# Designing a nanobody against SdhE

The target is the FAD assembly factor SdhE from Amaricoccus.

Target sequence: MDDATRLKRLRIRAWRRGIRELDLLLGPYADAQVAVVPQTEVFERMLSENDTEVYDWFMERTSAPEEYLDLVFKIREFHGKQPIGFPQ

Starting nanobody, numbered sequentially along the chain: QVQLQESGGGLVQAGGSLRLSCAASGSTSSIDWYGWYRQAPGKQRELVAVIMSFGTYYADSVKGRFTISRDNAKNTVYLQMDSLRPEDTAVYYCNAVSGGGRRQEYWGQGTQVTVSS

Here is the predicted structure of the unmutated complex.
């Protein structure tokens, strides 16, 4: 299986979680970022974790395992970018 | 128990703007996500935008035209809709999802947006 096919499968897996909220956390990131090889390997392992546990890491209800801390931070940072905002 | 009430819908000409509001009441402290969905006649309901504590997401069809925001003090979520098109005509629904134990999903009754050409 070549790299392009593997990356396409990872993007599909990221969008097809058991929880819609997790689709929206992982899917857009995978579409934008999956081409970076070291993150791809960690990301692939995260996709095999329990969806509820992964979701709770992003909501900061539980701590992510050390191997995922950088990835969780990067995915949260990816989503933290906002279009032109209004004063709150 | 969370109640969601949408407002701000109406009739607008193509190219115009509307701002939808979704007031949340009840046990709102456990809500992880607010979202806007829409459903046009004869079509399935589709996601428009989501806001969470660390970011936002937009459907490709509305990126650059719609902006989701929230006012935590008022427990209110907004959808600013600019450069409206006839294809945006739909009933718009506010959605909220709670976590922290059992996942629960809440929906408003919807507000009609009609964009005339």
């Amino acid at each position: 299986m070549d790299d392009a096919t593997r990356l396409k499968r990872l993007r599909i897996r990221a969008w097809r979680r058991g929880i819609r909220e997790l689709d929206l956390l992982l899917g857009p990131y995978a579409d934008a970022q999956v081409a970076v090889v070291p993150q791809t390997e960690v990301f692939e392992r995260m996709l095999s974790e329990n969806d509820t546990e992964v979701y709770d890491w992003f909501m900061e209800r539980t701590s992510a395992p050390e191997e995922y801390l950088d990835l969780v931070f990067k995915i949260r940072e990816f989503h933290g970018k906002q279009p032109i905002g209004f004063p709150q | 128990q969370v109640q969601l009430q949408e407002s701000g819908g109406g009739l607008v000409q193509a190219g115009g703007s509307l701002r939808l509001s979704c007031a949340a009441s009840g046990s709102t402290s456990s809500i992880d996500w607010y979202g806007w969905y829409r459903q046009a006649p004869g079509k399935q309901r589709e996601l428009v935008a989501v806001i969470m504590s660390f970011g936002t997401y937009y459907a490709d069809s509305v990126k650059g035209r719609f902006t989701i925001s929230r006012d935590n003090a008022k427990n209110t979520v907004y959808l600013q809709m600019d450069s409206l098109r006839p294809e945006d005509t739909a009933v718009y629904y506010c959605n909220a999802v709670s976590g922290g134990g059992r996942r629960q999903e809440y929906w408003g009754q919807g507000t009609q947006v009609t964009v005339s050409s």

Every structure and binding outcome here is a computed prediction, not a measurement.

## The CDR1 and CDR3 loops

Is the D32T mutant a predicted upgrade or downgrade for binding? A downgrade, so the starting design remains the running best. In CDR1, D32 forms a salt bridge with target R61, hydrogen-bonds to Y55 and rests against Y55 and M59. The mutant has no reliable pose, but losing the negative charge is a plausible cause.

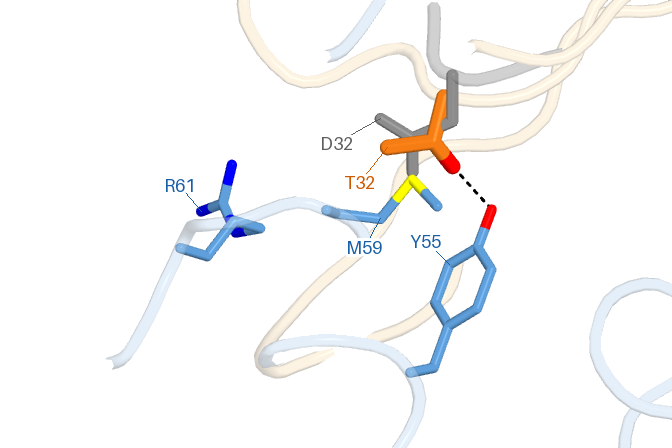
D32T beside target Y55, M59 and R61, with the old side chain gray, the new one orange and target residues blue. Here and below, any dashes link polar atoms that lie close in one sampled model; only those that persist from model to model count as bonds in the text.

After G100E, is the binder expected to attach better? No, about as before, and the substitution is dropped. Glycine and glutamate at this CDR3 position both only graze target R61, so the added charge gains no salt bridge.

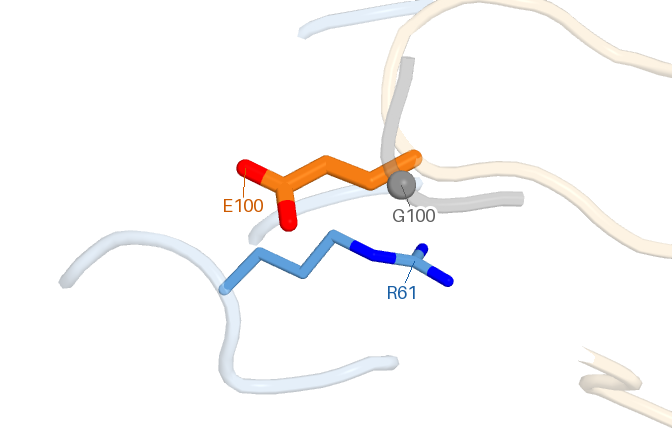
G100E with target R61.

Does W33R make the modelled binder less effective? Yes, and it is discarded. The CDR1 tryptophan lies against target E21, L24, L25 and Y55, hydrogen-bonding to Y55. Arginine yields no dependable pose; a flexible, charged chain probably suits this largely hydrophobic patch poorly.

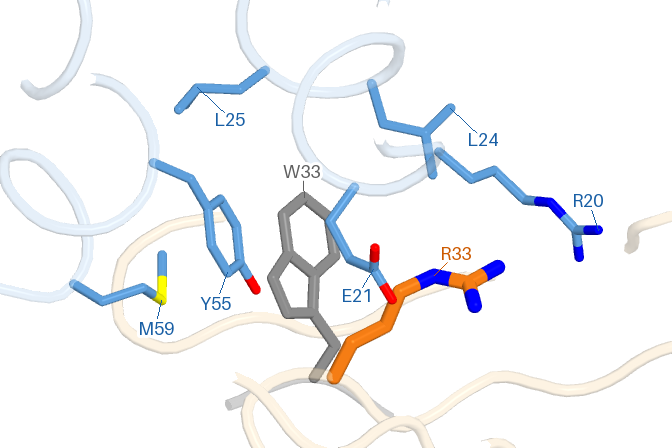
W33R with target R20, E21, L24, L25, Y55 and M59.

What is the verdict on W33F? Favourable: predicted binding goes up, and this mutant becomes the running best. Phenylalanine gives up target L24 and the hydrogen bond to Y55, keeps its packing with E21, L25 and Y55, and reaches M59. A compact aromatic ring seems to matter more than that hydrogen bond.

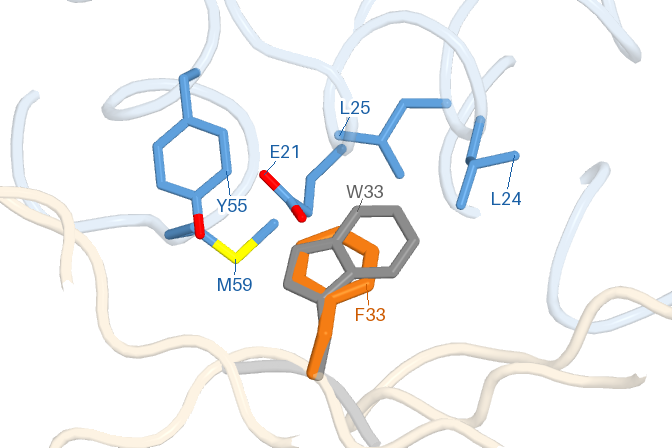
W33F with target E21, L24, L25, Y55 and M59.

## CDR2 and the target's C-terminal loop

What does T56A do to predicted binding? It greatly enhances it and is carried forward. In CDR2, threonine touches target F86, whereas alanine sits against I84 and makes a backbone-to-backbone hydrogen bond with H79. Binder I51 also meets target I84, and binder V50 meets target L24. The smaller side chain may let CDR2 settle closer.

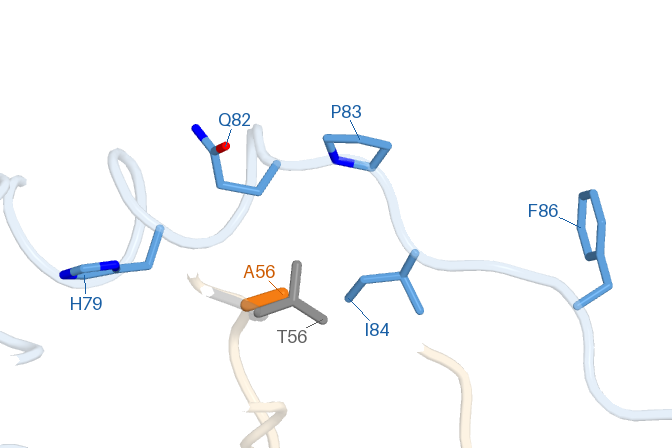
T56A with target H79, Q82, P83, I84 and F86.

Is A56L an upgrade or a downgrade in the prediction? A large downgrade, so alanine stays. Leucine still touches target I84 but loses the backbone bond to H79. Binder I51 leaves target I84, and binder Y58 loses its hydrogen bond to the target's P83 backbone. The extra bulk probably pushes the chains apart.

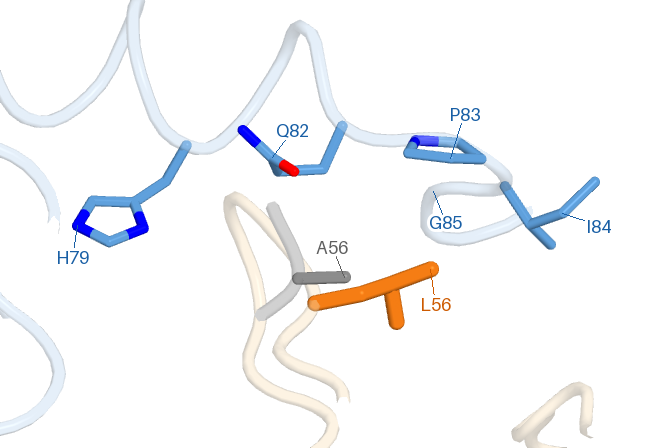
A56L with target H79, Q82, P83, I84 and G85.

## Around target R61 and E21

Is G100K predicted to attach better? No, about as before, and it is not kept. Glycine skims target D56 and R61, while lysine leans on R61. With neither charge making a difference, this position appears peripheral.

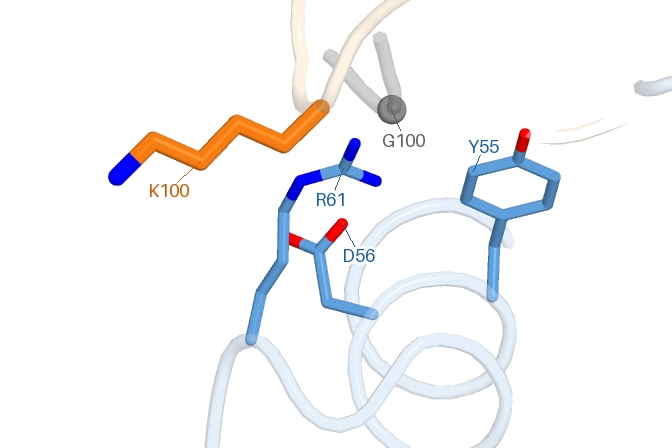
G100K with target Y55, D56 and R61.

Does V97L make the binder less effective in the model? Yes, much less, so valine remains. Both CDR3 side chains touch target E21, and that contact alone does not explain the drop. Binder I51 and A56 both lose target I84, suggesting that the longer side chain disturbs the fit farther away.

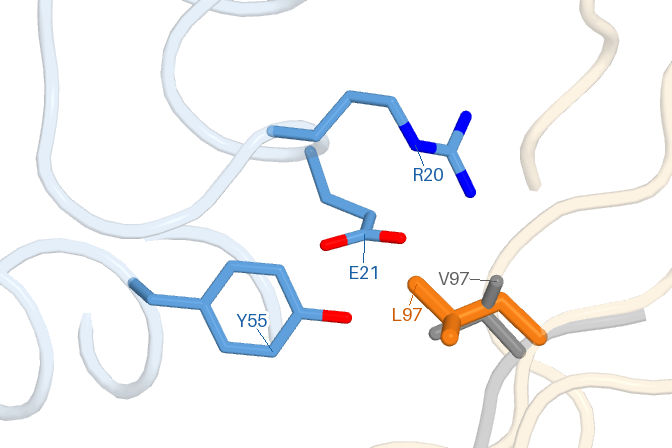
V97L with target R20, E21 and Y55.

What verdict does F33I receive? Very unfavourable: computed binding falls sharply, and phenylalanine is retained. The ring spans target E21, L25, Y55 and M59, but isoleucine reaches only E21. Hydrophobicity alone seems insufficient without the breadth of an aromatic ring.

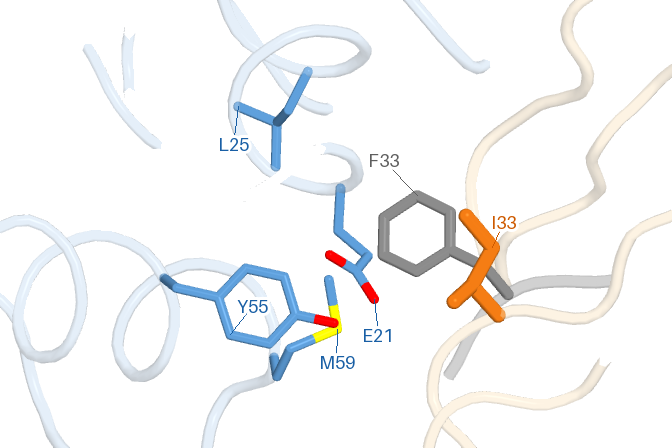
F33I with target E21, L25, Y55 and M59.

## CDR2 and CDR1 on the target's helices

How does Y57I affect expected binding? It enhances it, giving a new running best. This CDR2 tyrosine lies on target L24 and P28; isoleucine keeps L24 and trades P28 for H79. A compact nonpolar side chain may fit better there, even though binder F54 loses its backbone bond to target G80.

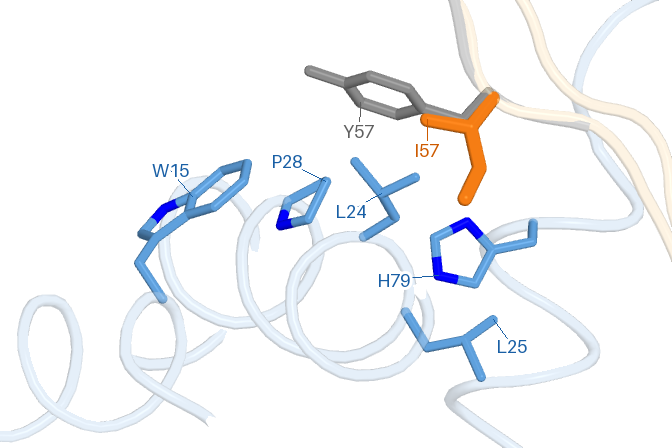
Y57I with target W15, L24, L25, P28 and H79.

Is F54Q a predicted upgrade or downgrade? A severe downgrade, and it is rejected. In CDR2, F54 nestles among target L25, M59, R76 and H79. The mutant cannot be placed with confidence, and polar glutamine is presumably a poor replacement for the ring's broad nonpolar surface.

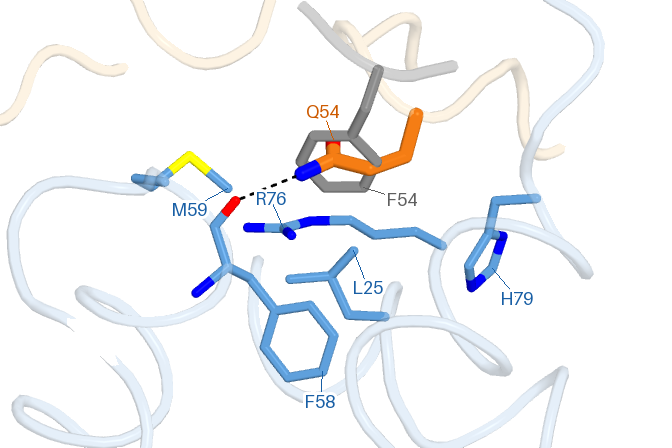
F54Q with target L25, F58, M59, R76 and H79.

With D32Y, is the binder expected to attach better? No, less well, so aspartate stays. Tyrosine keeps only target M59, giving up the R61 salt bridge and both interactions with Y55. Together with D32T, this suggests that the position needs its short, acidic side chain.

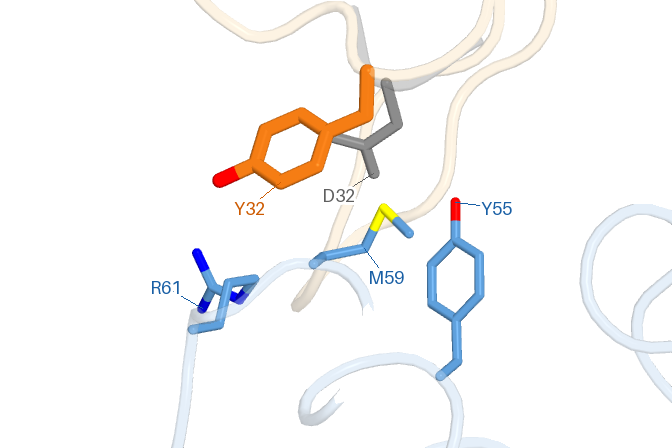
D32Y with target Y55, M59 and R61.

Does A56T, which restores the original residue, weaken modelled binding? Yes, and alanine is kept. Threonine now preserves the backbone bond to target H79, but both it and binder I51 lack contact with target I84. That bond therefore cannot be alanine's whole advantage; leaving room for close packing around I84 probably matters too.

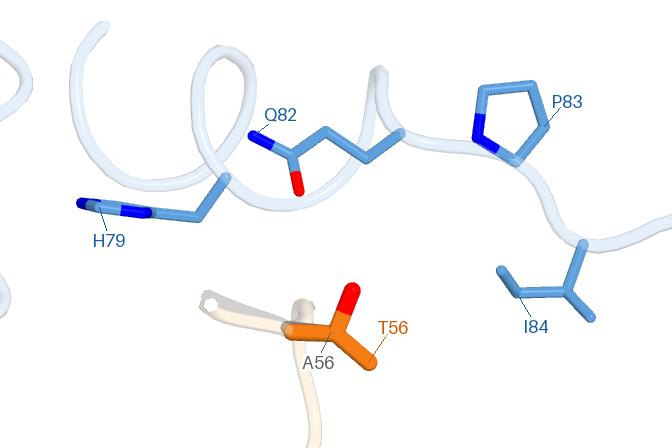
A56T with target H79, Q82, P83 and I84.

What is the verdict on S30D? Neutral: predicted binding is flat, and the running best stands. The CDR1 serine only brushes target R61. Aspartate brings a backbone hydrogen bond to it but no salt bridge, with no evident benefit.

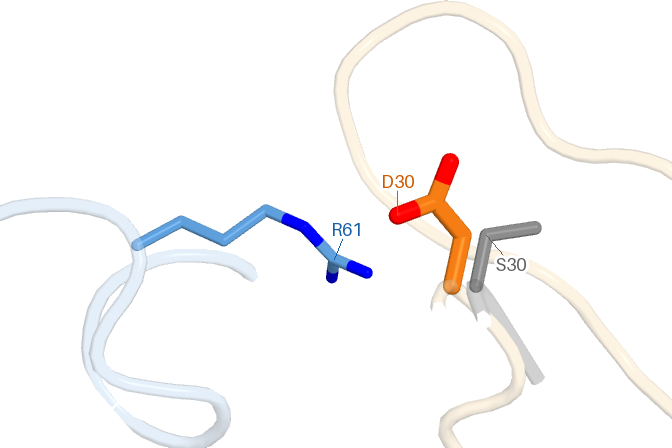
S30D with target R61.

## Around target R20, L24 and H79

What does V50W mean for computed binding? A large reduction, so it is dropped. The CDR2 valine touches target L24, while tryptophan also reaches R20 and E21. However, the pose shifts: binder F33 loses target L25 and M59, and binder I51 loses target I84. The large ring seems to gain its contacts by displacing better ones.

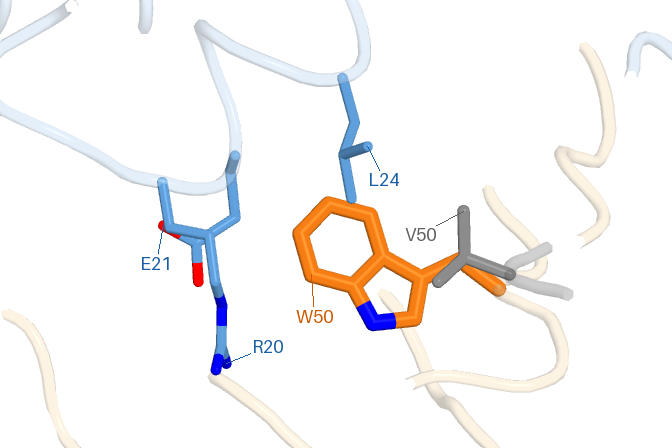
V50W with target R20, E21 and L24.

Is F54Y an upgrade or a downgrade in the model? A large downgrade, so phenylalanine stays. Tyrosine keeps target L25, M59 and R76 but loses H79, and binder Y58 and T67 come away from target P83 and I84. The site apparently has little tolerance for even an added hydroxyl.

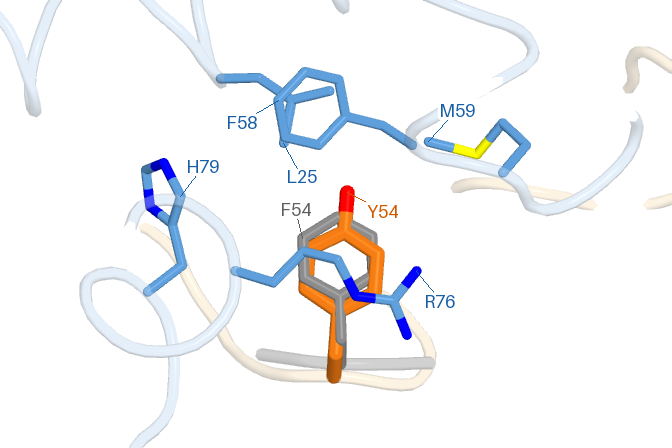
F54Y with target L25, F58, M59, R76 and H79.

After R103T, is the binder predicted to attach better? No, far less well, and arginine is retained. In CDR3, R103 forms a salt bridge with target E21, whereas short, neutral threonine scarcely reaches it. That bridge seems to outweigh any repulsion from the target's nearby R20.

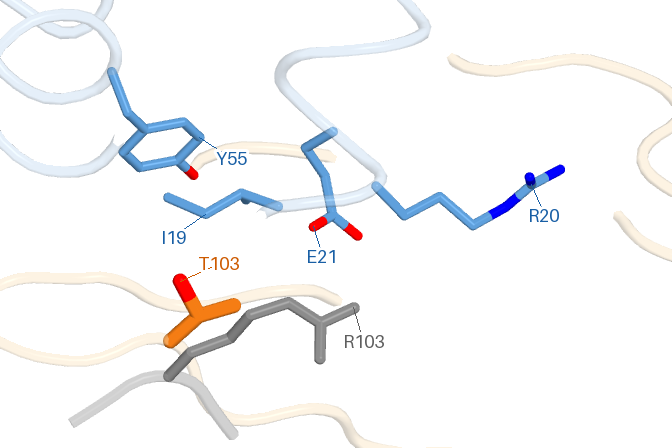
R103T with target I19, R20, E21 and Y55.

Does I57Q make the binder less effective in the prediction? Yes, so isoleucine remains. Glutamine keeps target L24 and H79, adds I84 and F86, and hydrogen-bonds to H79 and the L24 backbone. Yet binder A56 loses its backbone bond to target H79, and binder V50 and I51 lose their packing. The new polar contacts apparently do not repay these losses.

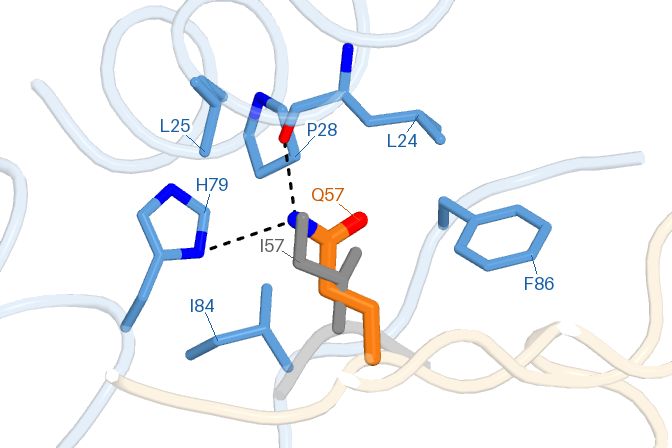
I57Q with target L24, L25, P28, H79, I84 and F86.

## What this target wants

The best design carries W33F, T56A and Y57I. It has a confidently modelled interface and is predicted to bind far better than the starting nanobody.

Final sequence: QVQLQESGGGLVQAGGSLRLSCAASGSTSSIDFYGWYRQAPGKQRELVAVIMSFGAIYADSVKGRFTISRDNAKNTVYLQMDSLRPEDTAVYYCNAVSGGGRRQEYWGQGTQVTVSS

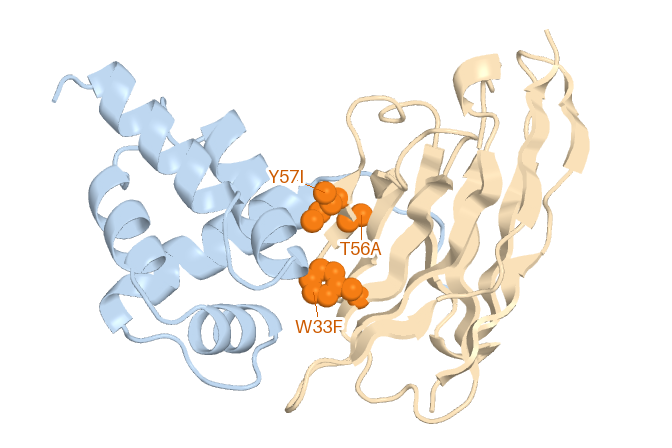
The final complex, with the target pale blue, the binder pale orange and side chains that differ from the start as orange spheres.

The predictions favor phenylalanine at binder positions 33 and 54, covering the surface around target L25 and M59. They favor compact nonpolar side chains nearby: valine at 50 and isoleucine at 57 against target L24, and valine at 97 against target E21.

At binder position 56 they favor alanine, which joins I51 against target I84. Binder Y58 and framework residues T67, I68 and S69 also hold this target loop, although they are not varied here.

The modelled charge pairs are binder D32 with target R61, binder R103 with target E21, and the untested binder E105 with target R20. Binder positions 30 and 100 appear indifferent to the charges tried.

The predictions argue against adding bulk at binder positions 50, 56 or 97, putting polar side chains at 54 or 57, removing the aromatic ring at 33, or losing the charge at 32 or 103. Extra contacts at one residue are no assurance of better predicted binding when the surrounding fit suffers.